The target is archaeal elongation factor 1-beta.

Target sequence: MANEVAVSMKIFLEDQGKMGETIAEISKIVKVNSHKTEDIGFGIKALKIIFLMPDGGGIDELEEKIATVPNVSQAQIEEVSRL

Starting nanobody, numbered sequentially along its chain: QVQLQESGGGLVQAGGSLRLSCAASGNNFSELDMGWYRQAPGKEREFVAAIFVIGVTFYADSVKGRFTISRDNAKNTVYLQMNSLKPEDTAVYYCASSEYDYWGQGTQVTVSS

In silico complex, binder last:
Amino acid sequence: MANEVAVSMKIFLEDQGKMGETIAEISKIVKVNSHKTEDIGFGIKALKIIFLMPDGGGIDELEEKIATVPNVSQAQIEEVSRL
Amino acid sequence: QVQLQESGGGLVQAGGSLRLSCAASGNNFSELDMGWYRQAPGKEREFVAAIFVIGVTFYADSVKGRFTISRDNAKNTVYLQMNSLKPEDTAVYYCASSEYDYWGQGTQVTVSS
Repeated sequence: MANEVAVSMKIFLEDQGKMGETIAEISKIVKVNSHKTEDIGFGIKALKIIFLMPDGGGIDELEEKIATVPNVSQAQIEEVSRL
Repeated sequence: QVQLQESGGGLVQAGGSLRLSCAASGNNFSELDMGWYRQAPGKEREFVAAIFVIGVTFYADSVKGRFTISRDNAKNTVYLQMNSLKPEDTAVYYCASSEYDYWGQGTQVTVSS
């Protein structure tokens, strides 16, 4: 029961009209536990997600993989919390 | 407080290029997300481009592929490189930060056919 961590990540999108498609693609990489939007200025929104993973490394590899999803311009880890 | 001063506008023929500059004064330029808006006569002001502190950029669909926003934190300056200009790009261009509701006098860009 496992050393798990909750990872909070901010996702910057190229096209905000494709947010649903983008969440679906990210969900193939990690199990998205929750998601919401954040206003980041200029009428632009970022996607914020929380997912769980085993404590033991690999977060940077997941961040890099998520950053390669179509419509993702950047992915940024904001917080890692031990459960 | 940050003060913003736009420059680089002018008259250019369709298909041409211009580079706009926005000089910022103040101590915190490197901490600001910056952007450009434009307003054509009789139309509402519209978003053109933004560059965030982390380097992420955003563009209006009407300018994607033709305009490039960039910043030089050492010079406290934001640039808008405008290529393949069209008459529809004719407007006053304004620089702005996300934290301030201030637009200076702007810089006129006029694209002739």

All structures and binding effects here are model predictions, and experiments might show something different.

The first variant made the substitutions D33K and I54V in the starting design, which served as the reference, the best design so far. The binder's D33, in CDR1, had only grazed target I40 and F42, while I54, in CDR2, had rested against target F12. The variant was a poorer predicted binder and was set aside. K33 lay against target I40 and hydrogen-bonded to its backbone, but V54 met target Q76 instead of F12, and the binder's F47 and F52 lost contact with target I44. The new hydrogen bond apparently did not make up for the lost hydrophobic packing.

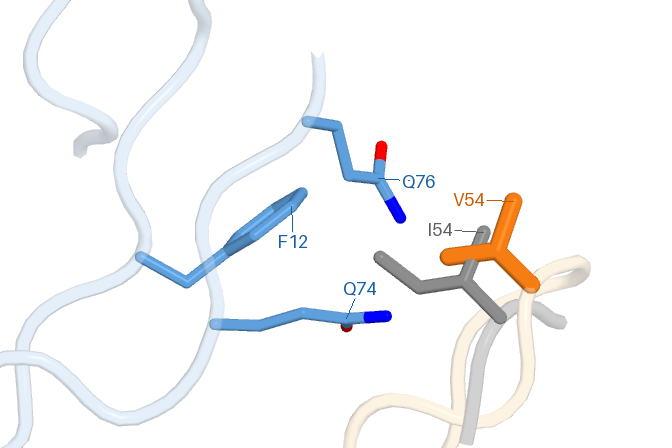
I54V near target F12, Q74 and Q76, with the old side chain in gray, the new one in orange and target residues in blue. Here and below, any dashes link polar atoms that lie close in one sampled model; the discussion ignores those that don't recur across predictions.

M34F was next paired with A50V. In the reference, M34 had brushed target F42, and A50 had sat directly against that ring. The calculation disfavored the pair and gave no reliable binding geometry. Both substitutions added bulk near F42, so crowding is possible, though there were no contacts to confirm it.

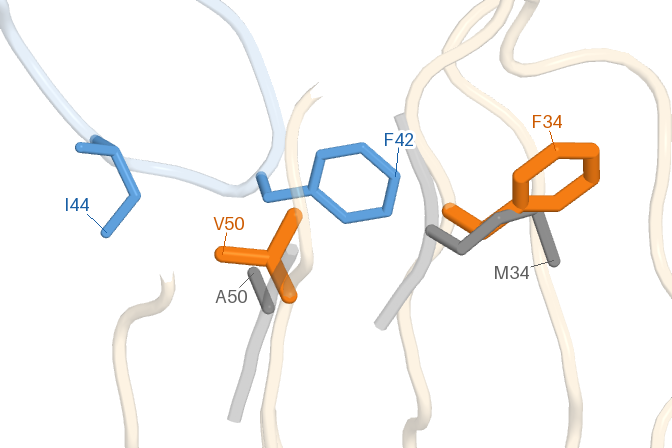
A50V and M34F beside target F42 and I44.

Another variant combined A50V with I54M, altering the residues that had touched target F42 and F12, respectively. It was inferior by the score and could not be placed on the target with confidence. Both variants carrying V50 had now fared poorly, which suggested little spare room beside F42, although neither tested the valine alone.

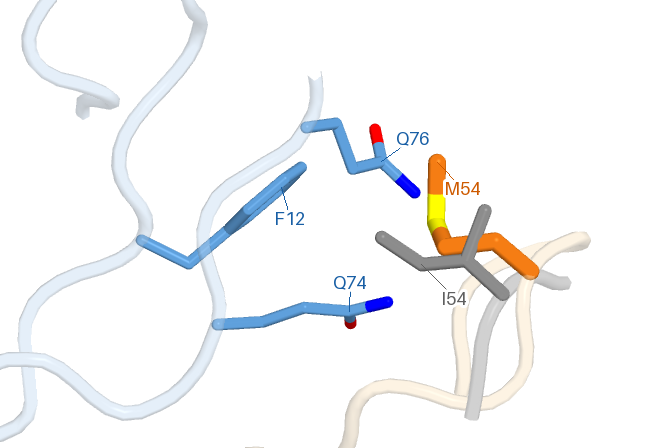
I54M with target F12, Q74 and Q76.

D33S and F58L changed a marginal contact with target I40 and F42 together with a CDR2 ring that had spanned target F12, I40 and I44. The combination was predicted to be severely damaging. No dependable complex emerged, but leucine, though hydrophobic, lacks the broad face of phenylalanine and may have covered this patch less well.

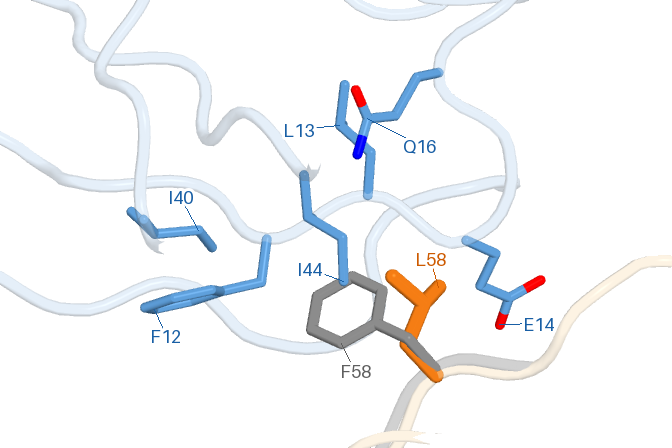
F58L overlaid on the reference pose, near target F12, I40 and I44.

F52I and I54Y both fell in CDR2, where F52 had lain against target I40, F42 and I44, and I54 against F12. These substitutions were expected to reduce affinity, and the binding mode was uncertain. One reading is that a ring added at position 54 could not replace the ring removed from the hydrophobic cluster at 52.

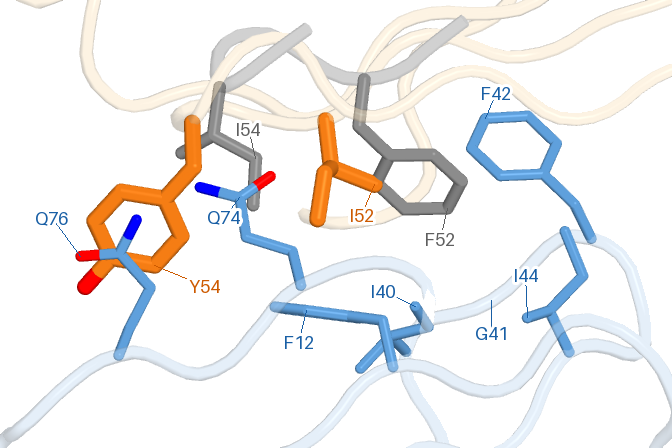
F52I and I54Y with target F12, I40, F42 and I44.

The following variant carried F52Y and F58K. Both phenylalanines had contacted target I40 and I44, with F52 also reaching F42 and F58 reaching F12. The result was a poorer predicted binder with no trustworthy pose. Tyrosine preserved the ring at 52, whereas lysine brought a flexible, charged chain to a nonpolar surface. That made F58K the likelier cause on chemical grounds.

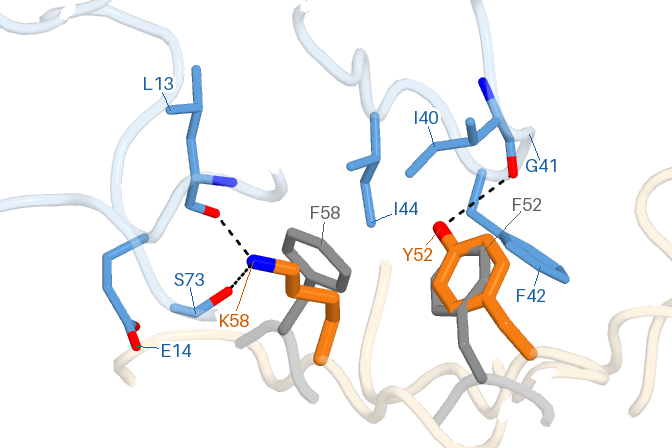
F52Y and F58K among target L13, E14, I40, F42 and I44.

F52I was then combined with V56T, replacing the ring that met target I40, F42 and I44 and a CDR2 valine that met target F12 and Q74. The calculation strongly disfavored this variant and left its placement unresolved. Threonine is shaped like valine but is more polar, so it may have weakened the contact with F12 while isoleucine offered less surface at 52.

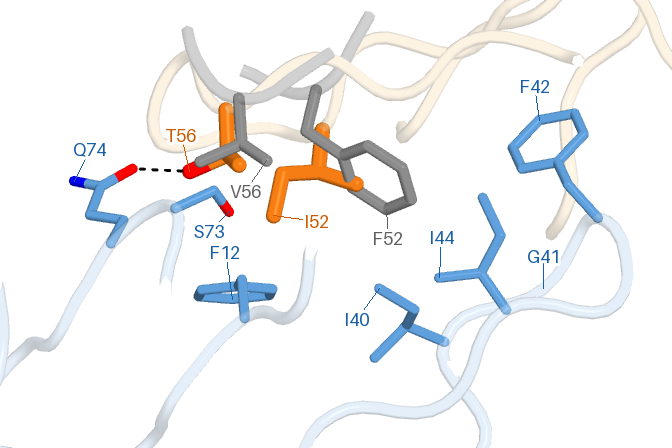
F52I and V56T with target F12, I40, F42, I44 and Q74.

D33N and F58I returned to the aspartate at the fringe of target I40 and F42 and to the ring lying across target F12, I40 and I44. The variant was inferior by the score, and its contacts could not be assigned. As with leucine, the result hinted that hydrophobicity alone was not enough at position 58, although D33 had changed in both cases.

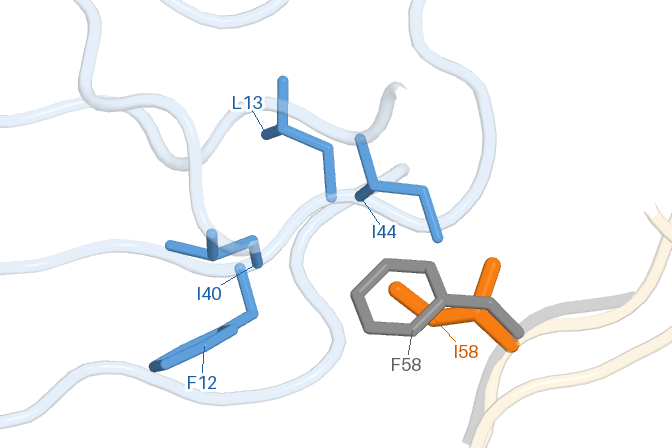
F58I near target F12, L13, I40 and I44.

In the next variant, G35D gave a side chain to a CDR1 glycine that had skimmed target F42, and I54Q replaced the isoleucine on target F12. Together they were expected to reduce affinity sharply. No convincing bound structure was found. Both substitutions put polar groups near aromatic rings, where they would probably have had to shed water with little in return.

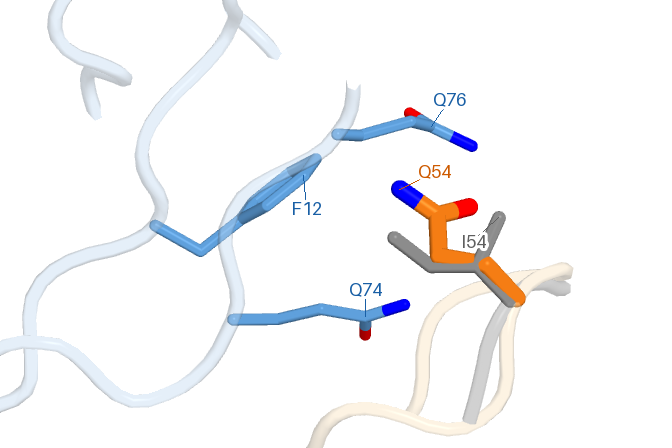
I54Q superimposed on the reference pose, with target F12, Q74 and Q76.

I54L and F58D altered residues that had both touched target F12, with F58 also covering I40 and I44. This was a far poorer predicted binder, without a settled orientation on the target. Exchanging isoleucine for leucine is chemically mild, so suspicion fell mainly on D58. It removed the ring and placed a negative charge near a hydrophobic patch and the target's acidic E14.

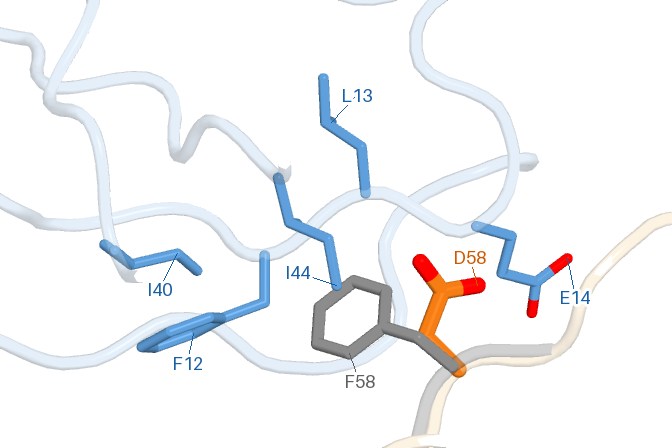
F58D laid onto the reference pose, beside target F12, E14, I40 and I44.

F52M came with V56W. The original F52 had engaged target I40, F42 and I44, and V56 had engaged F12 and Q74. The pair was predicted to be highly damaging and yielded no reliable interface. Flexible methionine may have been a poor stand-in for a rigid ring, tryptophan may have been too large, or both may have mattered.

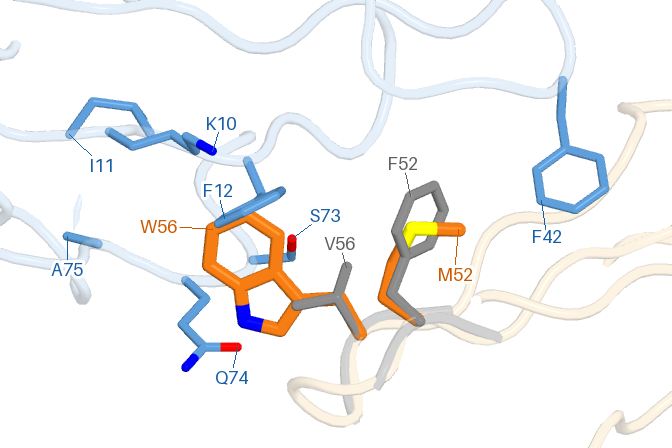
V56W and F52M overlaid on the reference pose, with target F12, F42, S73 and Q74.

F52M and F58L together replaced both CDR2 rings that had rested on target I40 and I44. The variant was far inferior by the score, and its binding geometry remained undetermined. Because both new side chains were still nonpolar, the result suggested that this surface depended on aromatic shape as well as hydrophobic character.

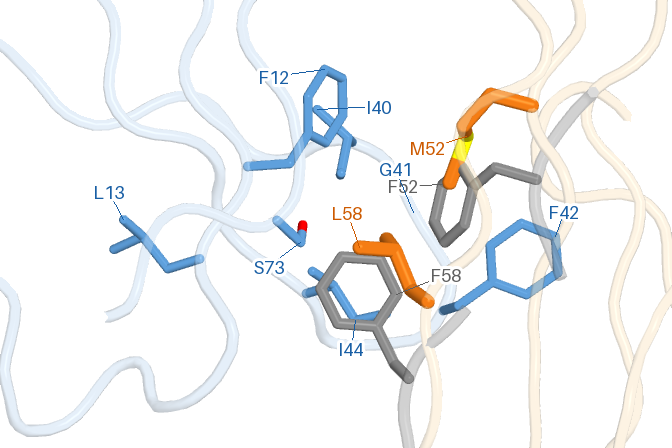
F58L and F52M with target F12, I40, F42 and I44.

V56S and S98R changed the valine against target F12 and Q74 and a CDR3 serine against target F42. The calculation disfavored them and produced no clear pose. Serine would have offered F12 less nonpolar surface, and a long, charged arginine may have been hard to fit beside F42.

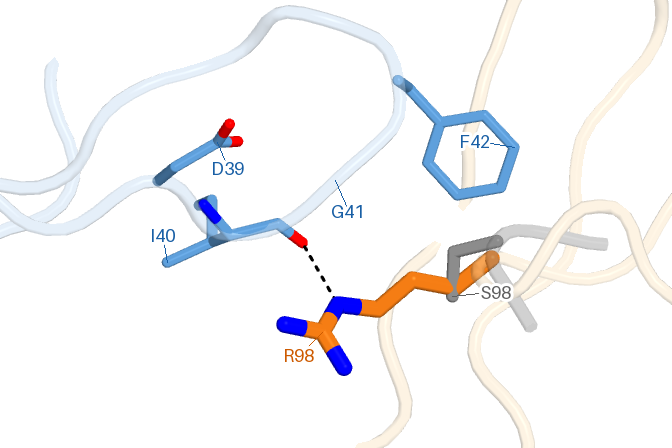
S98R near target D39, I40, G41 and F42.

G35D was next tried with S97N, at positions that had each made only glancing contact with target F42. The variant was expected to reduce affinity greatly, and no credible complex was obtained. Both variants containing D35 had now fallen far below the reference. A residue with little contact can still matter by leaving room, and G35 may have done that for F42.

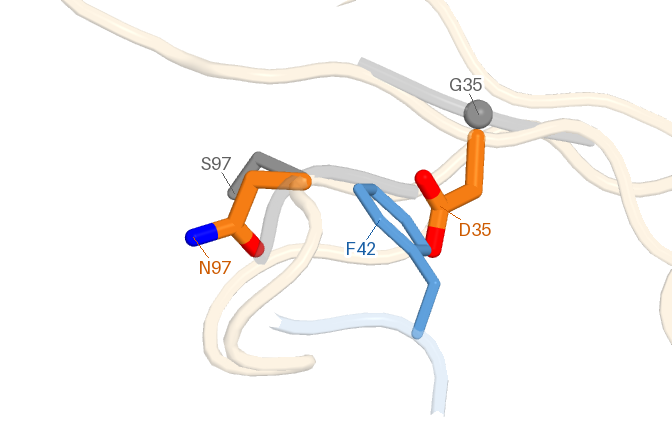
G35D and S97N superimposed on the reference pose, beside target F42.

F52Y and F58Y added a hydroxyl to each CDR2 ring. F52 had touched target I40, F42 and I44, and F58 had touched F12, I40 and I44. The variant was a better predicted binder and became the reference, with both substitutions carried forward. Y52 kept the packing of the phenylalanine and added hydrogen bonds to the backbone of target I40 and G41. Y58 stayed against target I44, no longer packed against F12 or I40, and hydrogen-bonded to the backbone of L13.

Tyrosine probably suited this site because exposed backbone groups lay beside hydrophobic side chains, allowing one residue to use both. The gain could not be divided between the substitutions. However, the earlier variant with F52Y and F58K differed from this one only at position 58, so the calculation clearly preferred tyrosine to lysine there.

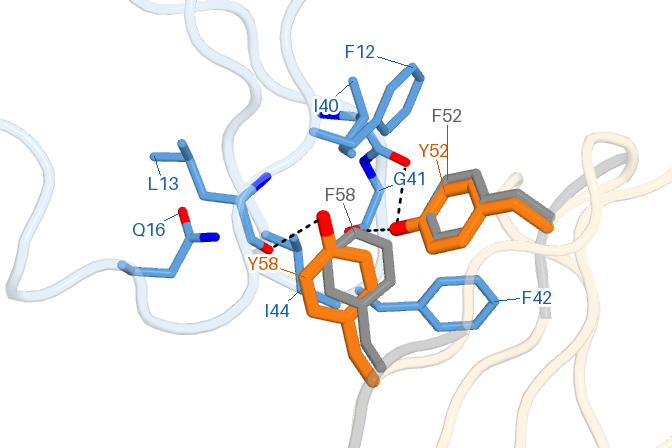
F52Y and F58Y with target L13, I40, G41, F42 and I44.

On this new reference, D33M and M34L replaced neighboring CDR1 residues that had only lightly touched target F42. The variant was inferior by the score and was not kept. M33 packed against target I40, G41 and F42, while L34 remained marginal. Elsewhere, the binder's Y52 gained contact with target F12, Y58 with I40, and A96 with F42. But Y52 lost its hydrogen bonds to the I40 and G41 backbone, and the binder's F47 parted from target I44. The extra packing seems to have come with a shift that cost more valuable interactions.

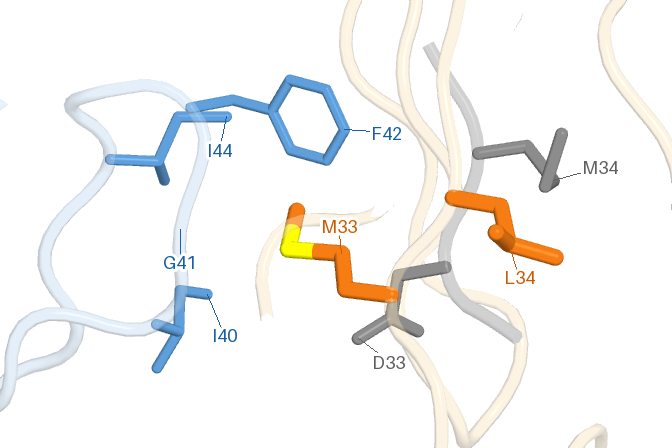
D33M and M34L beside target I40, G41, F42 and I44.

V56Y was then paired with Y100F. V56 had lain against target F12 and Q74, whereas Y100, in CDR3, had made no consistent contact with the target. The pair was predicted to be advantageous, and both substitutions passed into the reference. Y56 packed against target F12, L13, I40 and S73 and took over the hydrogen bond to the L13 backbone from Y58. Y58 now bonded to the backbone of target Q16 and gained contact with E14, and the binder's I54 formed a backbone hydrogen bond to target Q74.

F100 still had no steady contact, so Y56 was the more plausible source of the gain, though it was never tested alone. Tyrosine could reach farther across the hydrophobic patch than valine and end in a hydrogen bond. Tryptophan, tried earlier alongside F52M, had offered bulk with a different shape and no hydroxyl.

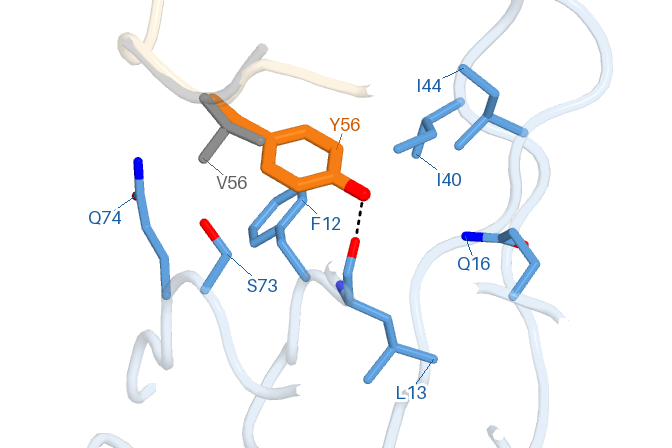
V56Y among target F12, L13, I40, S73 and Q74.

Y52L and S97V followed. Y52 had packed against target I40, F42 and I44 and bonded to the I40 and G41 backbone, while S97 had scarcely reached F42. The calculation strongly disfavored the variant, leaving the reference unchanged. The new contacts could not be resolved, but leucine had neither the ring nor the hydroxyl, and the result agreed with those of every other variant lacking an aromatic residue at 52.

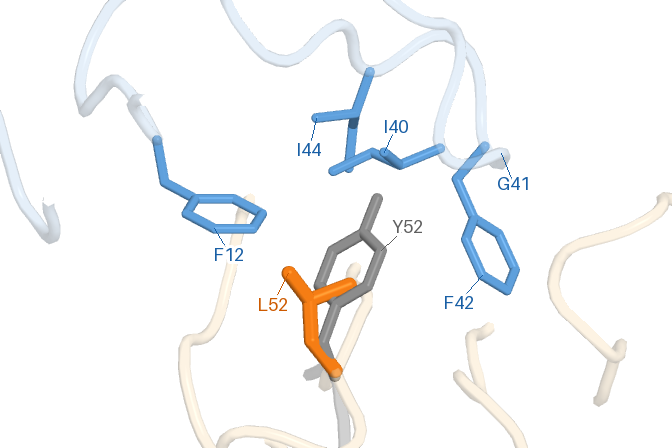
Y52L with target F12, I40, G41, F42 and I44.

G35N was combined with Y58H. G35 had been in faint contact with target F42, and Y58 had lain along target L13, E14, D15, Q16 and I44, hydrogen-bonding to the Q16 backbone. The variant was a far poorer predicted binder and was discarded. Without a dependable structure, the cause remained uncertain. The shorter histidine may have failed to reach the backbone, and asparagine may have crowded F42, as was suspected for aspartate at 35.

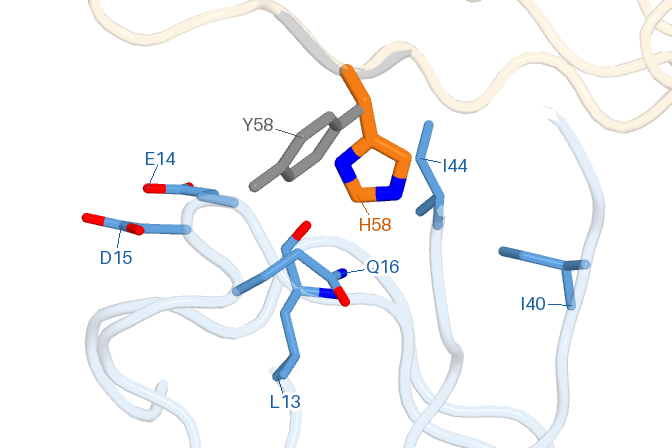
Y58H laid onto the reference pose, near target L13, E14, D15, Q16 and I44.

The best design overall carried F52Y, V56Y, F58Y and Y100F. It was far superior to the starting nanobody by the score, and its interface was predicted with moderate confidence.

Final sequence: QVQLQESGGGLVQAGGSLRLSCAASGNNFSELDMGWYRQAPGKEREFVAAIYVIGYTYYADSVKGRFTISRDNAKNTVYLQMNSLKPEDTAVYYCASSEFDYWGQGTQVTVSS

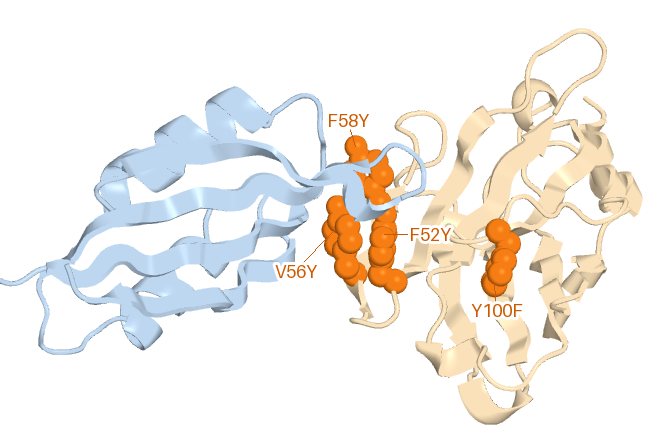
The whole final complex, with the target in pale blue, the binder in pale orange and the side chains that differ from the start as orange spheres.

Taken together, the predictions favored a binder that covered the target's hydrophobic F12, I40, F42 and I44 while hydrogen-bonding to the nearby backbone. CDR2 carried much of this interface, with tyrosine preferred at binder position 52 for the backbone of target I40 and G41, at 56 for L13, and at 58 for Q16. Isoleucine at binder position 54 supplied packing against target F12, and no variant that replaced it was favored. Target F42 was surrounded by the binder's framework aromatics Y37 and F47 and the smaller D33, A50 and S98, with G35 probably leaving it room. At the edge, the binder's K64 hydrogen-bonded to the backbone of target E14, while its D61 lay near target D15, a possible repulsion that was not tested.

Because substitutions always came in pairs, the advice for any single position is largely inferred. The predictions argued against nonaromatic residues at 52, against aliphatic or charged residues or histidine at 58, and against small polar residues or tryptophan at 56. They also discouraged larger side chains at 35, 50, 97 and 98 around target F42, and new contacts from position 33 that came at the expense of existing packing or backbone hydrogen bonds.